Client: The target is a permuted papain-like amidase of the YaeF/Yiix C92 family, from Gammaproteobacteria.

Target sequence: MNSLCRWALTALLCMGLAITAYEGRQPQALPTLPGQRLSPSSLAVGDWLFRLGTSTDSRIVEQVSGSRFSHVGMVVATTPTVLIVHATTDDDPAHPNQVLLTPLDEFLKPDMARHFAVARPTFLNPEQKERIAQYLKSTLGRTFVLEPRDKPHLYCTTLLAEAIATQLPSFAPRWTSLDVPVFRGDYLFPQAFADYPGLEWIYRQ

Starting nanobody: QVQLVESGGGLVQAGGSLRLSCAASGFTLSSAFAAWYRQAPGKEREWVAAIYQRGNYIKYADSVKGRFTISRDNAKNTVYLQMNSLKPEDTAVYYCYVIYRGDYWGQGTQVTVSA

Predicted complex (target, then binder):
């Protein structure tokens, strides 16, 4: 088991000193966008799916980093059902710590996603999105590795950045410098994707 | 390398049944997404049924619900499509499709349903 890739970043953010899980915070009380329920038919290949996990560590990531999300994946198919590729740790207990292909319903199950959003990059054309999707499918099963920018790494954001760079070398989401025990160096958070210019928001909680 | 071989097609009268098989080699099917598609002459390829690697996620096209059943036998590394109550409009070439470190298509097997 690669506990450092999975637990170290999460535990470190949880130990951002005396941060406890906050019951009663108001993110769920924010104004609801039109189309409260996500329609799977509104999704397209190339869409970015963001989620915030239900664990205490996901809530602390949100509080410490200012990030609304702990995880991101990309739609690679819409038939026969919406399928997402993402580098993850424990979405499928039989296949931990690897790049997975996950149906939409499983990606957004309540025990995996307390909060989610969908963005559509407008700076990529359909042919680029299809080639990125094919790249992502070729990465299935690669090992999840949570390491700083200057070391070999593969996690949710860096997988997508790698794939997008095959079609748009100028793609440059902002890396965040961390200087905390165990995690020194630059890391790429899901918020860097959510803040990237040129997104059309398909769904936002 | 990854190979998918469909079998079990043929000629059958309306109301009859066929069982299609998709034998996989070069990978373990239990860790893959698998589906059946079909293409009738002059029409676009359409999906028919899908099964996700965990075995509990199964979907069917509306046109075949209640008549077709997708299943998987991991010991034989094979995906099946049991087709019951066949209709002339089910006539098509049936293709196995798998996503496993890329996506792959079989060569197809002809199903012909006579009135």
């Amino acid at each position: 088991m690669n506990s450092l890739c999975r637990w170290a970043l999460t535990a470190l953010l949880c130990m951002g000193l005396a941060i406890t899980a906050y019951e009663g915070r108001q993110p769920q009380a924010l104004p609801t966008l039109p189309g409260q329920r996500l329609s799977p038919s509104s999704l397209a290949v190339g869409d970015w799916l963001f989620r915030l996990g239900t664990s205490t560590d996901s809530r602390i990531v949100e509080q410490v980093s200012g990030s609304r999300f702990s995880h991101v994946g990309m739609v690679v198919a819409t038939t026969p059902t919406v399928l997402i590729v993402h580098a993850t740790t424990d979405d499928d207990p039989a296949h931990p710590n690897q790049v997975l292909l996950t149906p939409l319903d499983e990606f957004l199950k309540p025990d995996m996603a307390r909060h989610f959003a969908v963005a559509r990059p407008t700076f990529l054309n359909p042919e680029q999105k299809e080639r990125i999707a094919q790249y992502l499918k070729s990465t299935l099963g690669r090992t999840f590795v949570l390491e700083p920018r200057d070391k070999p790494h593969l996690y949710c954001t860096t997988l997508l950045a790698e794939a997008i760079a095959t079609q748009l070398p100028s793609f440059a989401p902002r890396w965040t410098s961390l200087d905390v025990p165990v995690f020194r160096g630059d890391y790429l958070f899901p918020q860097a994707f959510a803040d990237y210019p040129g997104l059309e928001w398909i769904y936002r909680q | 390398q990854v190979q998918l071989v469909e079998s079990g097609g043929g000629l059958v009268q309306a109301g009859g049944s066929l069982r299609l098989s998709c034998a996989a080699s070069g990978f373990t099917l239990s860790s893959a997404f698998a589906a059946w598609y079909r293409q009738a002459p002059g029409k676009e390829r359409e999906w028919v049924a899908a099964i996700y690697q965990r075995g509990n996620y199964i979907k069917y096209a509306d046109s075949v619900k209640g008549r077709f059943t997708i299943s998987r036998d991991n010991a034989k590394n094979t995906v099946y499509l049991q087709m019951n109550s066949l209709k002339p409009e089910d006539t098509a070439v049936y293709y196995c499709y798998v996503i496993y470190r890329g996506d792959y298509w079989g060569q197809g097997t002809q199903v012909t349903v006579s009135a």

Consultant: All structures and binding effects here are computed predictions, not experimental measurements.

Client: What happens with I to M at position 99 and G to W at position 102 of the binder?

Consultant: Predicted affinity falls sharply. In the starting CDR3, I99 rests against target L101 and K137, and G102 makes a backbone-to-backbone hydrogen bond with K137. The variant has no reliable pose, so crowding by tryptophan is only a possibility.

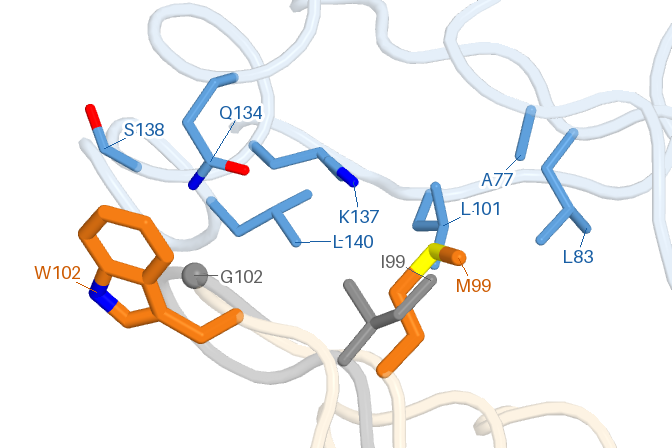
I to M at position 99 and G to W at position 102 near target L101 and K137, with old side chains gray, new ones orange and target residues blue. Each close-up shows one of several predicted models, with close polar atoms joined by dashes; the text counts only contacts that most of the models share.

Client: And Q to T at position 53 with D to E at position 103?

Consultant: That is a large predicted loss. Binder Q53 originally hydrogen-bonds to target D92, and binder D103 forms a salt bridge with target K137. Both replacements change side-chain reach, but the complex is too uncertain to show the cause.

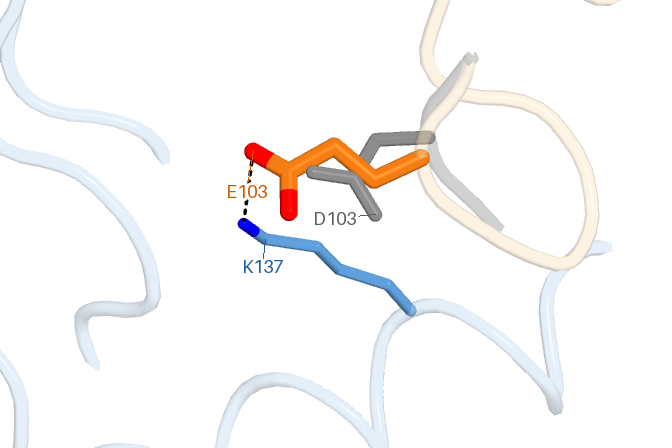
D to E at position 103, beside target K137.

Client: What about I to L at position 99 with G to S at position 102?

Consultant: The pair is expected to hurt badly, and no dependable pose emerges. Even these modest replacements fare poorly, suggesting that the surface around target L101 and K137 needs isoleucine's shape, glycine's flexibility, or both.

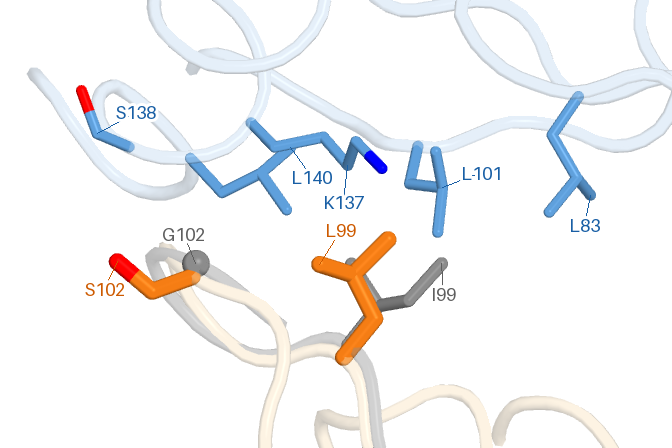
I to L at position 99 and G to S at position 102, overlaid on the earlier pose near target L101 and K137.

Client: How about Y to V at position 57 and R to I at position 101?

Consultant: Predicted affinity decreases. Binder Y57 touches target T81 and P103 and hydrogen-bonds to T81, while binder R101 bonds to the backbone of target L140. Neither new side chain can hydrogen-bond, which may matter, though the variant's placement is uncertain.

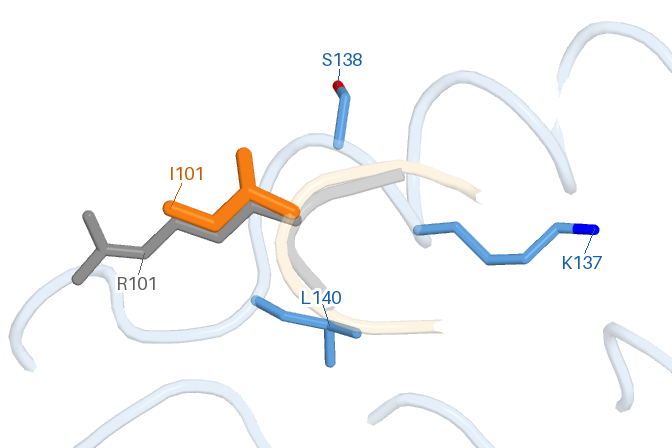
R to I at position 101, near target S138 and L140.

Client: And Y to H at position 52 with Y to W at position 57?

Consultant: Predicted affinity rises, making this the best design so far. In CDR2, H52 keeps tyrosine's hydrogen bond to the target's L101 backbone and its contact with P103. Binder W57 trades the hydrogen bond to target T81 for one to D105 and lies across T81, P103 and E106. Binder K59 also gains a salt bridge with target D105. The broader ring may suit this patch, but either replacement could be responsible.

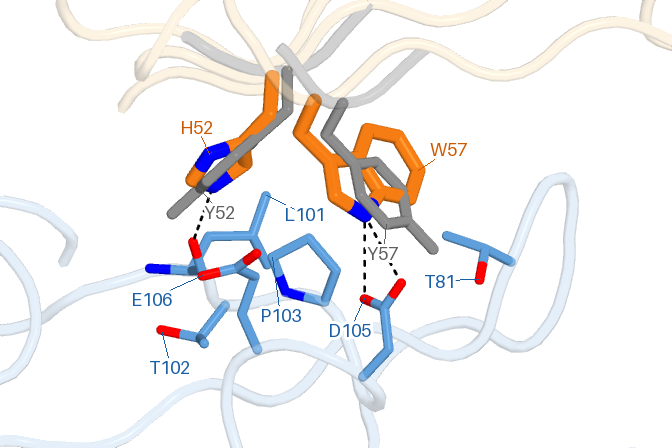
Y to W at position 57 and Y to H at position 52, near target T81, L101, P103 and D105.

Client: From there, what about A to V at position 50 and R to K at position 101?

Consultant: They bring a large predicted gain, and both carry forward. Binder V50 presses against target P80, which alanine only grazes. Binder K101 still touches target L140 but lacks arginine's backbone bond, and binder Q53 and G102 lose their hydrogen bonds too. Better nonpolar packing at the proline may outweigh those losses.

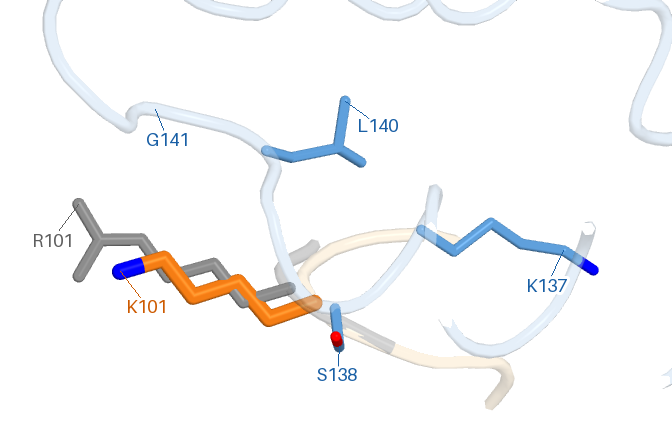
R to K at position 101, beside target L140.

Client: What follows from F to Y at position 33 and W to N at position 57?

Consultant: Predicted affinity falls steeply. In CDR1, Y33 retains target L83 and L101 but loses P80 and T81. Binder N57 scarcely reaches the patch that tryptophan covers, and binder K59 loses its salt bridge. The reduced coverage plausibly costs more than new contacts elsewhere return.

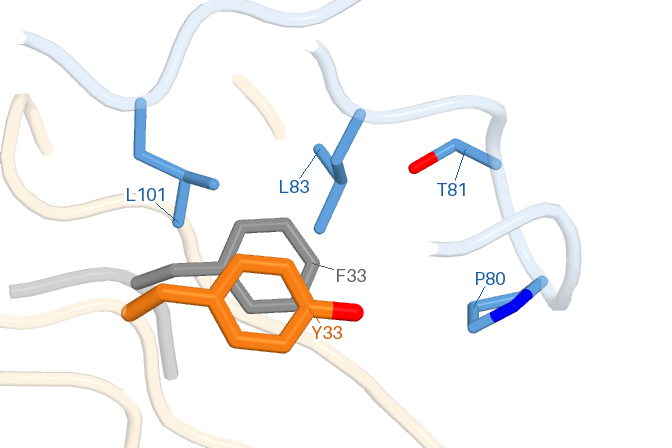
F to Y at position 33, among target P80, T81, L83 and L101.

Client: And Q to Y at position 53 with Y to V at position 97?

Consultant: This is predicted to be very harmful. Beforehand, binder Q53 only brushes target D92 and E106, and binder Y97 only brushes target P80. Such faint contacts do not explain the result, and the variant cannot be placed reliably.

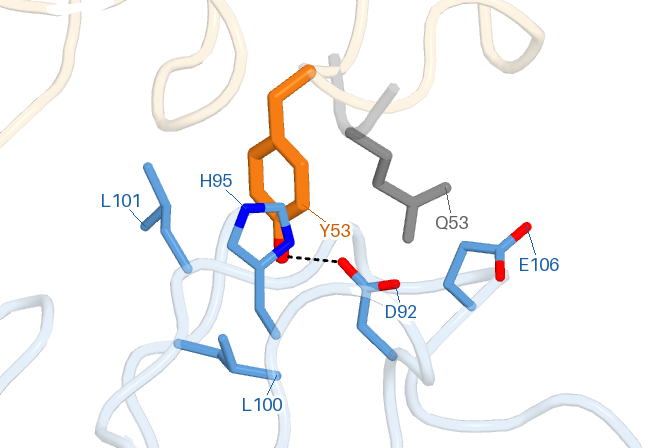
Q to Y at position 53, near target D92, H95 and E106.

Client: What about F to L at position 33 and N to D at position 56?

Consultant: Predicted affinity increases, so this becomes the best design so far. Binder L33 keeps the hydrophobic contacts with target L83 and L101 while releasing P80 and T81. Framework Y37 gains a hydrogen bond to target T79, and binder R54 shifts from target A94 to D92. Leucine may let the surfaces settle differently. Position 56 has no lasting contact either way, but could contribute indirectly.

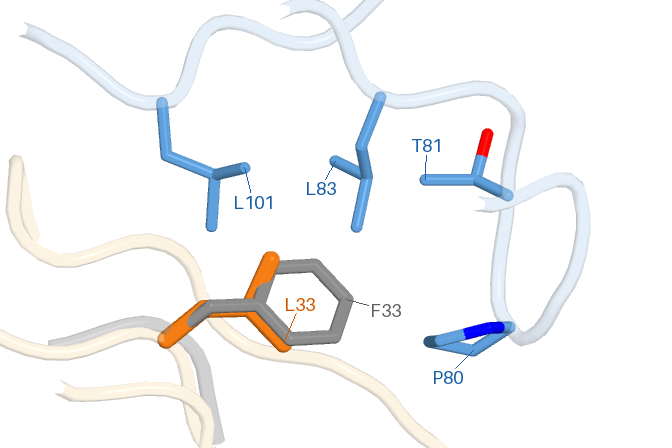
F to L at position 33, facing target L83 and L101.

Client: How do R to H at position 54 and Y to Q at position 97 fare?

Consultant: They give a large predicted loss. Binder H54 still touches target D92 but lacks arginine's salt bridge to E106, while binder position 97 stays marginal against target P80. The missing charge pair is the likelier cause.

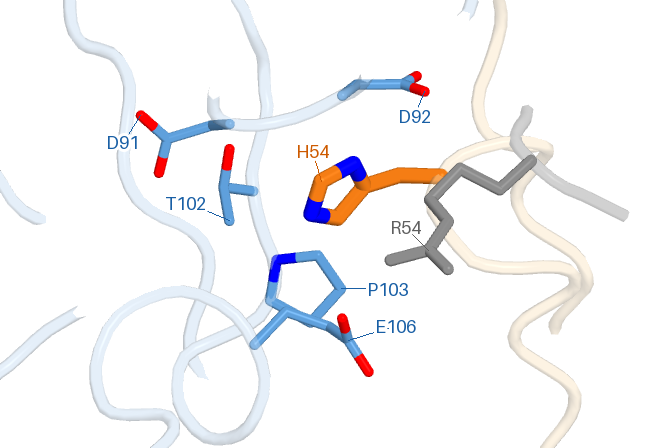
R to H at position 54, near target D92 and E106.

Client: And K to Q at position 101 with D to N at position 103?

Consultant: Predicted affinity decreases greatly. Binder Q101 adds contact with target S138 and a bond to the L140 backbone. Binder N103 hydrogen-bonds to target Q134 and K137, but the salt bridge with K137 is gone. Neutral hydrogen bonds seem a poor substitute for charge here.

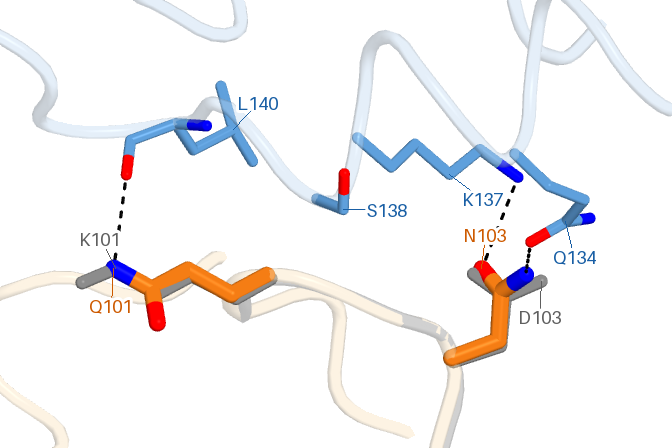
K to Q at position 101 and D to N at position 103, near target Q134, K137 and L140.

Client: What about L to Q at position 33 and D to E at position 103?

Consultant: These are expected to hurt considerably. Binder E103 preserves the salt bridge with target K137, but binder Q33 loses target L101, and binder Y37 loses its hydrogen bond. A polar amide probably suits the target's leucines poorly. Still, both variants containing E103 fare badly, so it may share the blame.

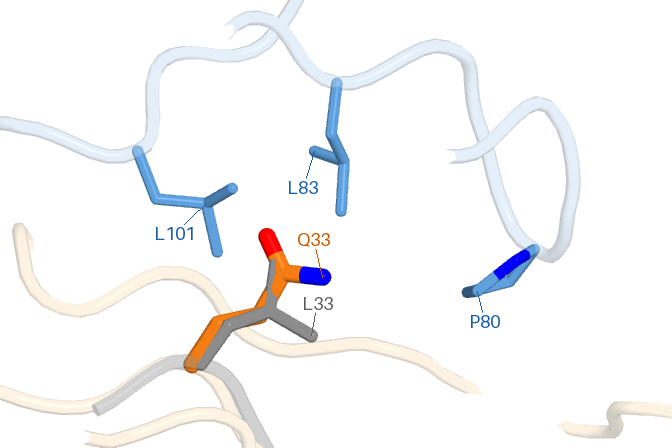
L to Q at position 33, beside target L83 and L101.

Client: And R to Y at position 54 with W to R at position 57?

Consultant: Predicted affinity falls. Binder Y54 keeps target D92 but loses the E106 salt bridge. Binder R57 pairs with target D105 and E106, yet gives up T81 and P103. Relocating the positive charge apparently does not make up for what arginine and tryptophan provide together.

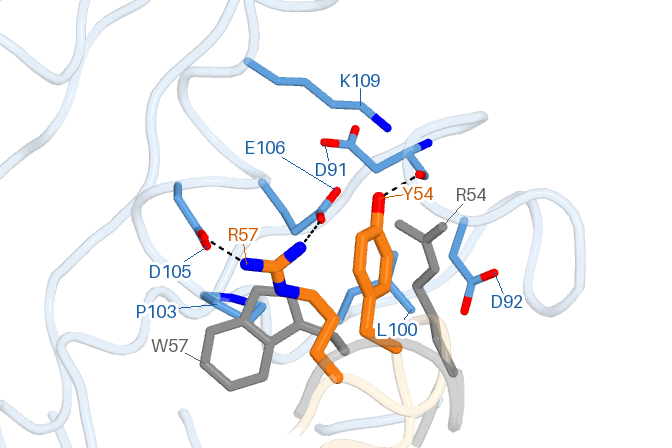
W to R at position 57 and R to Y at position 54, near target D92, D105 and E106.

Client: What of H to Y at position 52 and W to Y at position 57?

Consultant: Restoring both tyrosines is predicted to be harmful. Binder Y52 touches target P103 but now lacks the bond to the L101 backbone. Binder Y57 keeps the bond to target D105 but loses T81. Either loss could explain the preference for histidine with tryptophan.

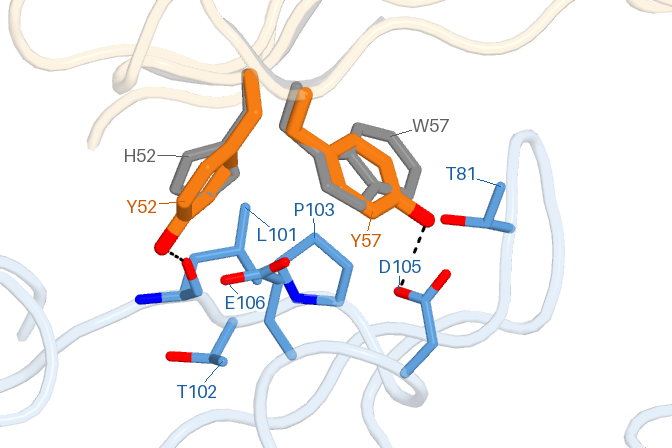
W to Y at position 57 and H to Y at position 52, near target T81, L101 and P103.

Client: How about L to W at position 33 and R to L at position 54?

Consultant: The predicted loss is large, and there is no trustworthy pose. Tryptophan may be too bulky where binder L33 meets target L83 and L101, and leucine cannot reproduce binder R54's salt bridge with target E106.

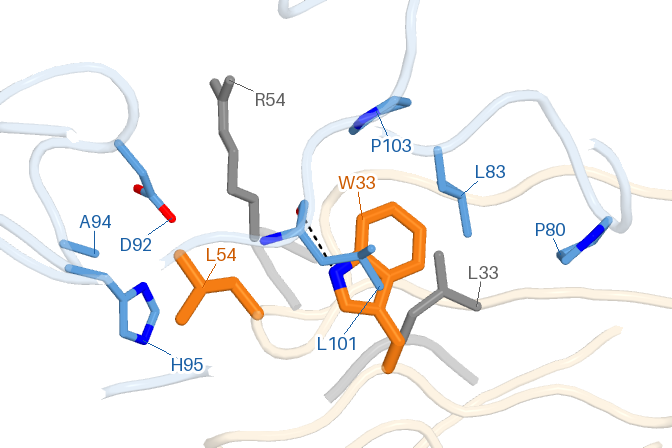
L to W at position 33 and R to L at position 54, near target L83, D92 and L101.

Client: And L to A at position 33 with H to L at position 52?

Consultant: Predicted affinity falls markedly. Binder A33 loses target L83 and hardly reaches L101. Binder L52 touches target L83 and P103 but cannot supply histidine's hydrogen bond. Binder R54 also loses target D92, and binder K59 its salt bridge, suggesting a wider loosening.

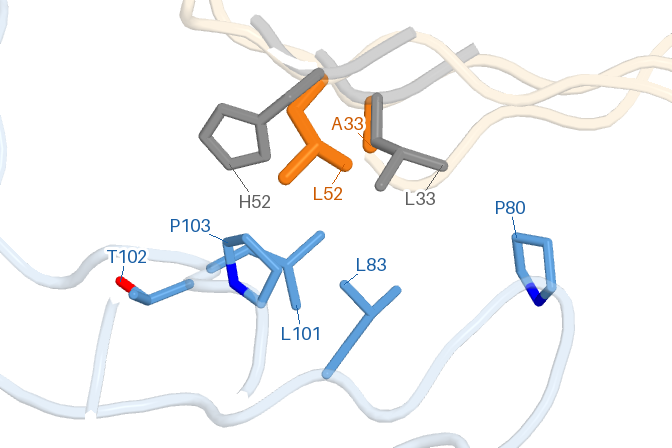
H to L at position 52 and L to A at position 33, near target L83, L101 and P103.

Client: Which design is best overall?

Consultant: It is the one carrying L33, V50, H52, D56, W57 and K101. Its predicted affinity is far above the starting design's, and its interface is modelled with confidence.

Final sequence: QVQLVESGGGLVQAGGSLRLSCAASGFTLSSALAAWYRQAPGKEREWVAVIHQRGDWIKYADSVKGRFTISRDNAKNTVYLQMNSLKPEDTAVYYCYVIYKGDYWGQGTQVTVSA

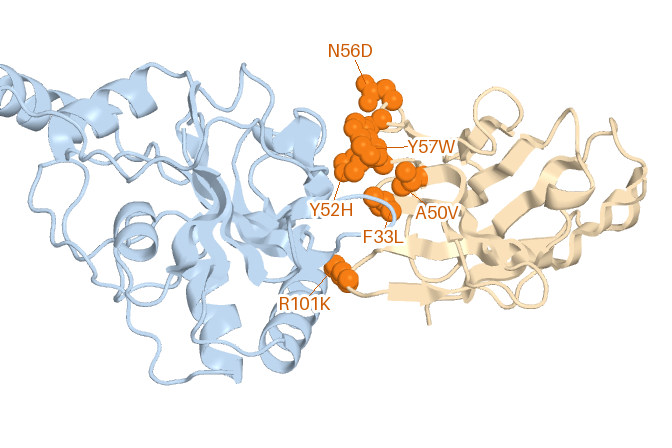
The final complex, with the target pale blue, the binder pale orange and side chains that differ from the start as orange spheres.

Client: What does this target want from a binder?

Consultant: The predictions favor fitted hydrophobic side chains: binder L33 against target L83 and L101, binder I99 against target L101 and K137, and binder A35, W47 and V50 around target P80. They also favor binder H52 bonding to the target's L101 backbone, with the broad ring of binder W57 over target T81, P103, D105 and E106.

Around these, they favor complementary charges, with binder R54, K59 and D103 meeting target E106, D105 and K137 respectively, while binder K101 rests on target L140.

In the binder, they argue against polar, tiny or very bulky residues at 33, smaller residues at 57, removing the charge at 54 or 103, and altering I99 together with G102. Because every variant pairs two replacements, each single-position preference remains an inference.